# Nanobody substitutions against a transcriptional regulator

The target is a transcriptional regulator from Gammaproteobacteria.

Target sequence: MRNSTASQKKQSKGSSGNWHRADIVAALHKRGLTLASLSRSHGLAPRTLNNALERHYPRAERIIAGALDTIPETLWPERYELKTGQKSK

Starting nanobody, numbered sequentially along the chain: EVQLVESGGGLVQPGRSLTLSCAASGFIFEYAGLGWYRQAPGKQRELVAAIDFVLAIYADSVKGRFTISRDNAKNSIYLQMNSLRPEDTALYYCARGIILDGRLRVSYWGQGTQVTVSS

Structure prediction before any mutation:
Amino acid sequence: MRNSTASQKKQSKGSSGNWHRADIVAALHKRGLTLASLSRSHGLAPRTLNNALERHYPRAERIIAGALDTIPETLWPERYELKTGQKSK
Amino acid sequence: EVQLVESGGGLVQPGRSLTLSCAASGFIFEYAGLGWYRQAPGKQRELVAAIDFVLAIYADSVKGRFTISRDNAKNSIYLQMNSLRPEDTALYYCARGIILDGRLRVSYWGQGTQVTVSS
Repeated sequence: MRNSTASQKKQSKGSSGNWHRADIVAALHKRGLTLASLSRSHGLAPRTLNNALERHYPRAERIIAGALDTIPETLWPERYELKTGQKSK
Repeated sequence: EVQLVESGGGLVQPGRSLTLSCAASGFIFEYAGLGWYRQAPGKQRELVAAIDFVLAIYADSVKGRFTISRDNAKNSIYLQMNSLRPEDTALYYCARGIILDGRLRVSYWGQGTQVTVSS
């Protein structure tokens, strides 16, 4: 009997779980950093890095990830998943 | 594990040049802030220059004479020091950190390389 029916509703391996924005903010705070201070220190408006919490923004994601000693793909794996069936530019 | 290995220090005469190198490993180099601090005998460690993927910053005392650069392919940063003066004599440290408020907030230090400028 080899019928295995995978009823994948949620929490599938494909939904890897971006870090929650609160966890990103908390991780920065534990290091004595804020998104505002990082934005200003890079010549950006105070809320520019906040936009990376809302949407895909690779430059801001790299600044945040660097401040957390990691890579953007770890913080937002869903944003960096391979887009099957789409032509990339 | 993070490693920062400085090289290129030495004894030089005033007016001459040196290039310091720092080879880095154990972290994602492209996204890191990196830089150079120096400490003269009896003084506090002070920023010389720092760089990340967005910008470079310099202490006022070295602007126009020193240049920081990075080579992501070699996981290295460099400090080109021109027109050296006796007051540049110090132990020079490579550092990793975050550029914040016009300086590098250091999370990891190298062991340092000595630069001595004397006639």

All structures and binding effects here are computed rather than measured, so they may be mistaken.

## F53K

Binder F53, in CDR2, rests against target helix residues R59, R62 and I63. With lysine there, the variant is predicted to bind far worse than the starting design, which remains the running best. No reliable binding arrangement emerges, probably because an aromatic surface gives way to a positive charge beside two arginines.

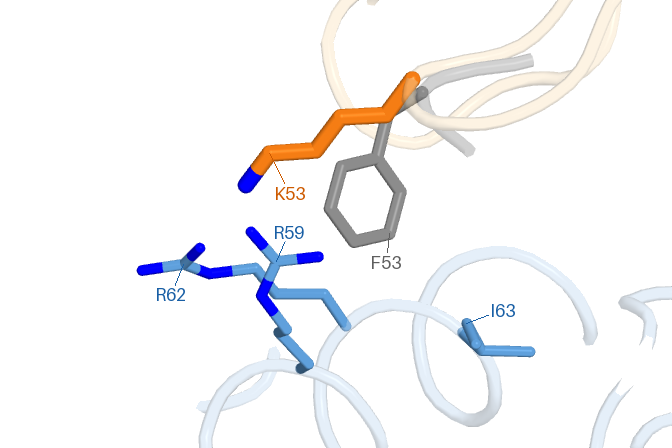
F53K laid onto the earlier design's pose, with the old side chain gray, the new one orange, and target R59, R62 and I63 blue. Throughout, dashed lines are the polar contacts of just the one model drawn; some don't hold up in repeat predictions, and the text doesn't count them.

## L55N

Asparagine replaces binder L55, a CDR2 residue lying against target H42. The modelled interaction gets weaker, and leucine stays. The variant's placement is uncertain, but a polar amide may cover the histidine ring less well.

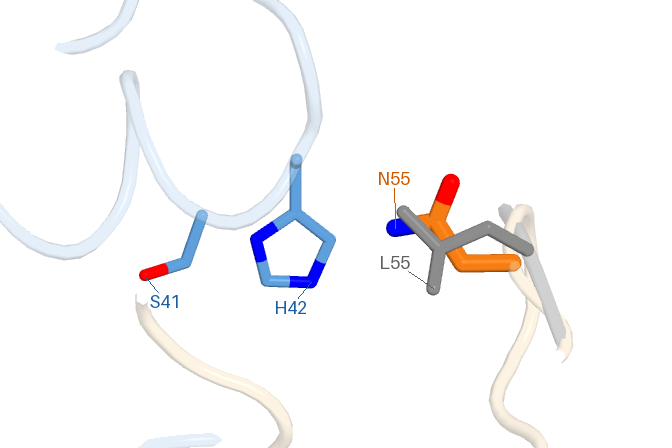
L55N overlaid on the earlier design's pose, beside target S41 and H42.

## R96Y

In CDR3, binder R96 forms a salt bridge with target loop residue D69. The tyrosine variant is predicted to bind worse and is dropped. Its contacts cannot be assigned with confidence, though loss of the charge pair is the likely cost.

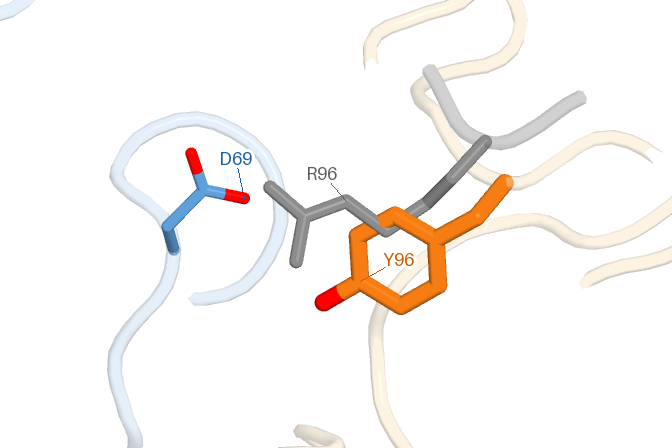
R96Y with target D69.

## D101H

Binder D101, in CDR3, makes a backbone hydrogen bond to target S41. Histidine leaves predicted binding about the same, so the running best keeps aspartate. The bond persists, and its reliance on the backbone probably explains the tolerance.

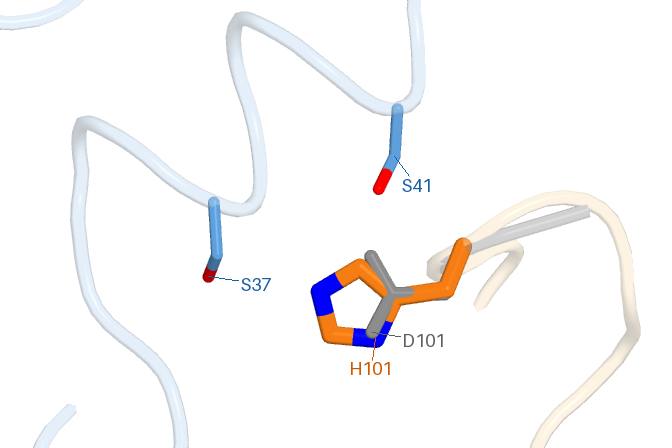
D101H beside target S37 and S41.

## I99L

Binder I99, in CDR3, only grazes target S41 and H42. Substituting leucine makes little difference to the modelled interaction, and I99 is retained. Leucine is just as peripheral, and its similar size and hydrophobicity presumably make the two interchangeable.

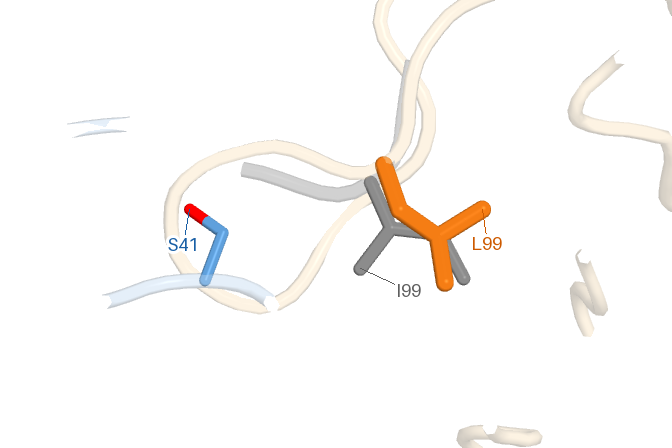
I99L near target S41.

## I99T

Threonine now replaces the same isoleucine at the edge of target S41 and H42. This variant is predicted to bind worse and is set aside. It has no dependable pose, and the faint original contacts do not explain the loss. Perhaps a larger hydrophobic residue supports the shape of CDR3.

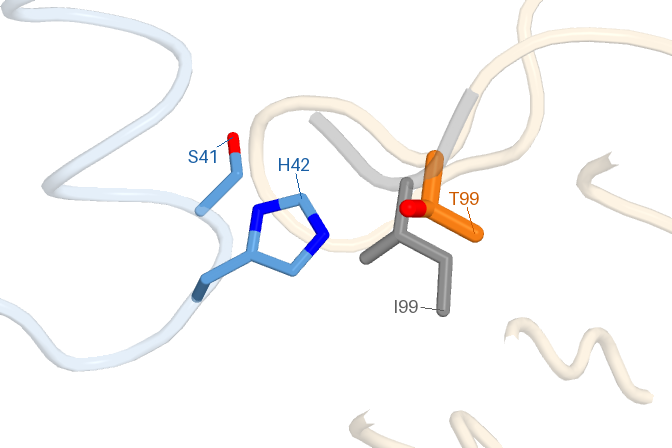
I99T with target S41 and H42.

## L55T

Binder L55, which leans on target H42, becomes threonine. The modelled interaction weakens, leaving the running best unchanged. The model cannot place this variant securely; the shorter, more polar side chain may lack leucine's fit against the ring.

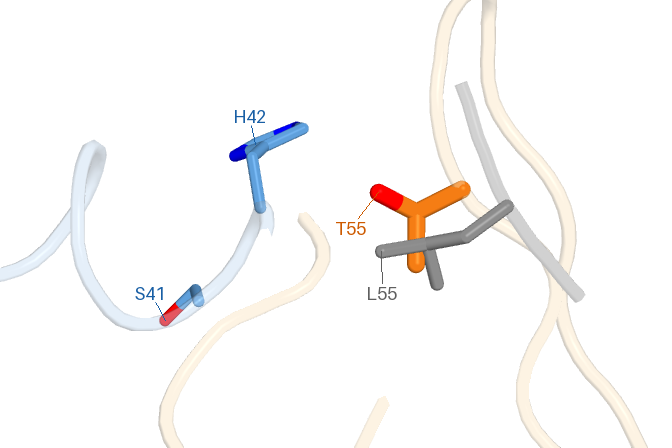
L55T beside target S41 and H42.

## D52E

Binder D52, in CDR2, hydrogen-bonds to target H42. Glutamate keeps the charge and adds one methylene group. Predicted binding is far worse, so the substitution is discarded. No trustworthy pose results, which suggests that the site has little room for a longer hydrogen-bonding partner.

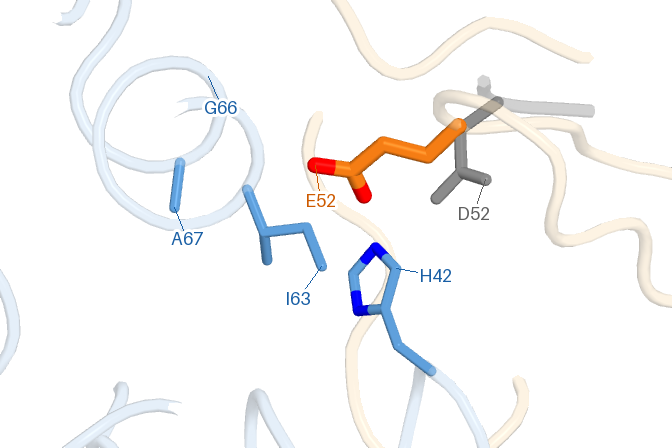
D52E among target H42, I63, G66 and A67.

## F53R

Arginine takes the place of binder F53 against target R59, R62 and I63. The modelled interaction gets much weaker, and phenylalanine stays. As with lysine, the binding arrangement is unresolved. Both results suggest that this positively charged patch suits a nonpolar ring better than another cation.

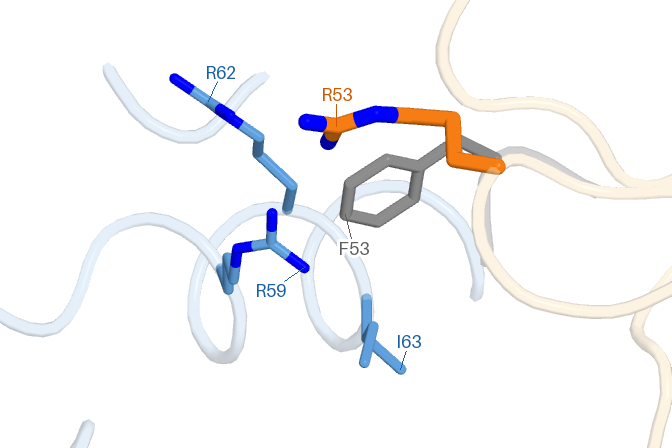
F53R laid onto the earlier design's pose, with target R59, R62 and I63.

## Y31V

Binder Y31, in CDR1, lies across target R62, I71 and P72. Valine is predicted to bind about equally well, and the running best keeps tyrosine. The smaller residue sits against target G66 instead, a contact that may offset those lost with the ring.

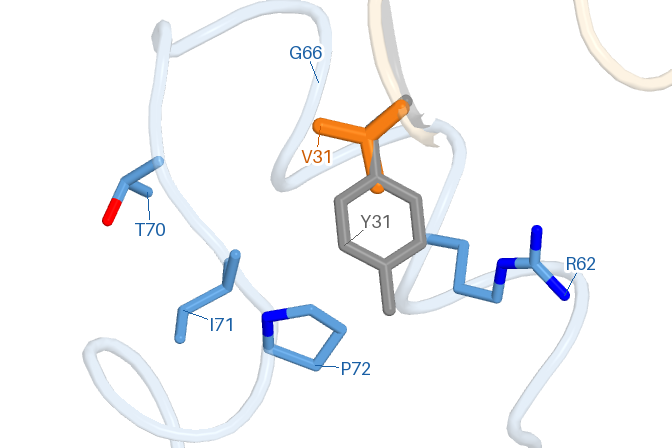
Y31V with target R62, G66, T70, I71 and P72.

## I98V

Binder I98, in CDR3, nestles against target L33 and A67. When valine shortens it by one carbon, the modelled interaction gets stronger, making this variant the running best. Valine touches the same two residues, so the contacts alone do not explain the gain. It may fit this hydrophobic spot with less crowding.

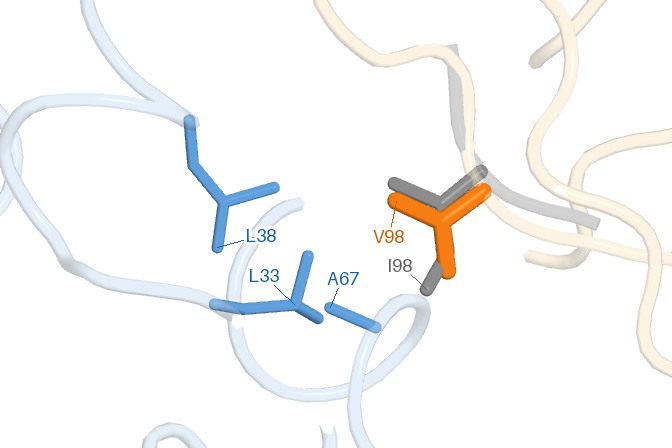
I98V beside target L33, L38 and A67.

## V54D

Aspartate replaces binder V54, a CDR2 residue touching target H42 and I63. The variant is predicted to bind better, and D54 joins V98 in the running best. It still meets target H42, gives up I63 and forms a salt bridge with R59. Pairing with that arginine probably outweighs the lost hydrophobic contact.

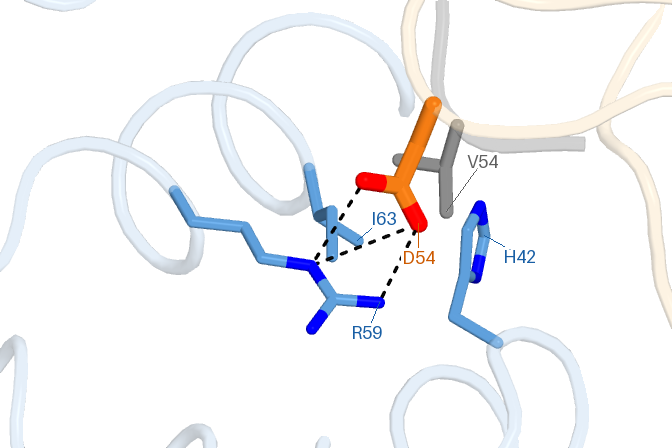
V54D with target H42, R59 and I63.

## V98N

Binder V98, seated against target L33 and A67, becomes asparagine. Predicted binding is worse than for the running best, so valine is kept. Asparagine still touches target L33 and hydrogen-bonds to the backbone of A67. That bond may not repay the cost of stripping water from an amide in nonpolar surroundings.

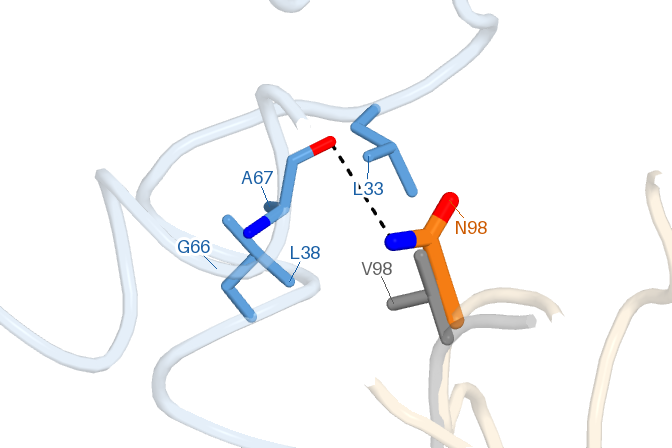
V98N among target L33, L38, G66 and A67.

## D52N

Binder D52, the hydrogen-bond partner of target H42, changes to its neutral counterpart, asparagine. The modelled interaction strengthens, and N52 is carried forward with D54 and V98. The bond to the histidine remains. Unlike glutamate, asparagine preserves the original reach, and removing the charge may ease burial or reduce repulsion from binder D54.

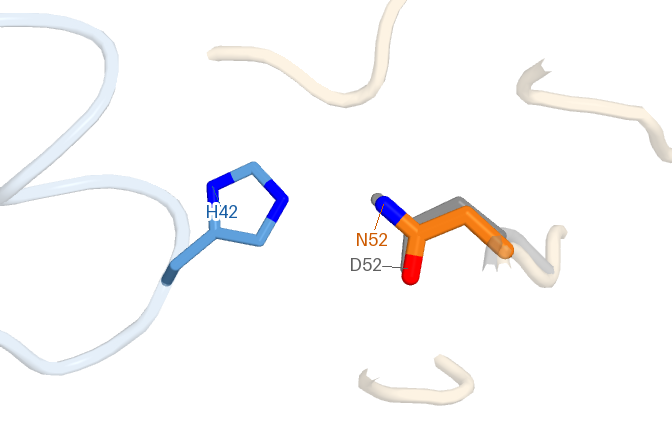
D52N beside target H42.

## Y31G

Glycine removes the side chain of binder Y31, which covers target R62, I71 and P72. This variant is predicted to bind far worse than the running best and is dropped. No convincing pose is found. Since valine is tolerated in the starting design, the position probably needs some packing surface or backbone restraint rather than a ring specifically.

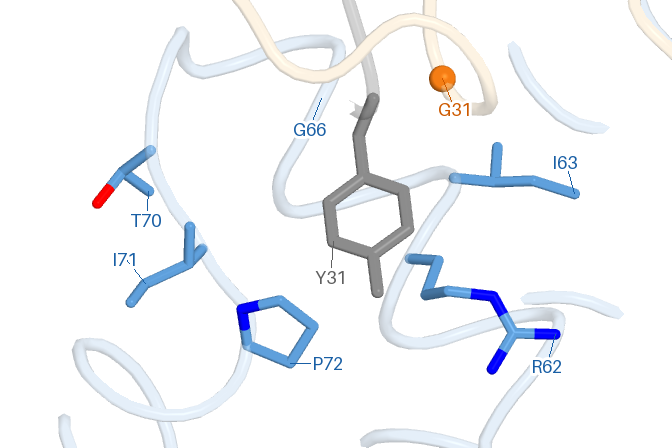
Y31G with target R62, I63, G66, T70, I71 and P72.

## L55Y

Tyrosine replaces binder L55 against target H42. The modelled interaction gets much weaker, so leucine remains. Tyrosine touches target S41 and H42 and hydrogen-bonds to the S41 backbone, contacts that do not account for the loss. Its bulk may disturb neighbouring interactions; together with the asparagine and threonine variants, this points to a preference for a medium-sized nonpolar residue.

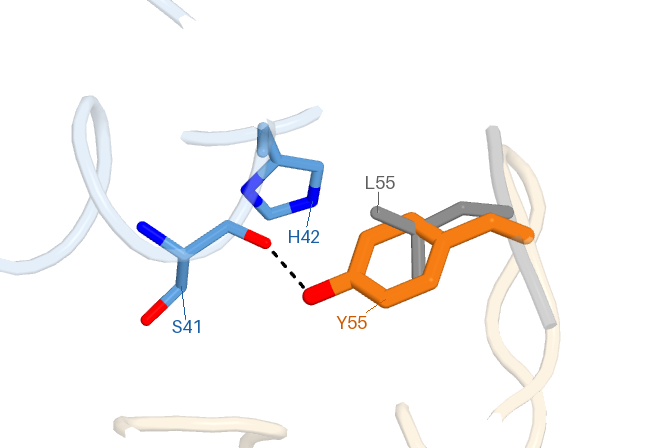
L55Y beside target S41 and H42.

## The final design: D52N, V54D and I98V

The overall best sequence: EVQLVESGGGLVQPGRSLTLSCAASGFIFEYAGLGWYRQAPGKQRELVAAINFDLAIYADSVKGRFTISRDNAKNSIYLQMNSLRPEDTALYYCARGVILDGRLRVSYWGQGTQVTVSS

This design is predicted to bind far better than the start, and its interface is modelled with confidence.

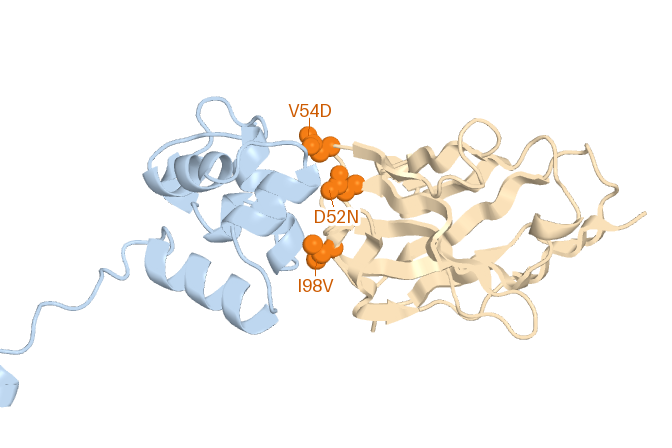
The whole final complex, with the target pale blue, the binder pale orange, and the side chains from D52N, V54D and I98V as orange spheres.

## What this target wants from a binder

In CDR2, the predictions favor a short, neutral hydrogen-bonding residue at binder position 52 and leucine at 55, both meeting target H42. They also favor phenylalanine at 53 against target R62 and I63, and aspartate at 54 to pair with target R59.

In CDR3, they favor arginine at binder position 96 opposite target D69, and a small hydrophobic residue at 98 against target L33 and A67. Binder position 99 accepts isoleucine or leucine, and 101 accepts aspartate or histidine. In CDR1, either tyrosine or valine serves at 31.

Other modelled contacts go untested: binder I28 touches target T70 and I71, binder L100 touches target L33 and S37, and binder R105 hydrogen-bonds to the backbone of target R31.

On the binder, the predictions argue against glycine at 31, extra length at 52, positive charge at 53, small polar or bulky aromatic residues at 55, loss of the charge at 96, and polar residues at 98 or 99.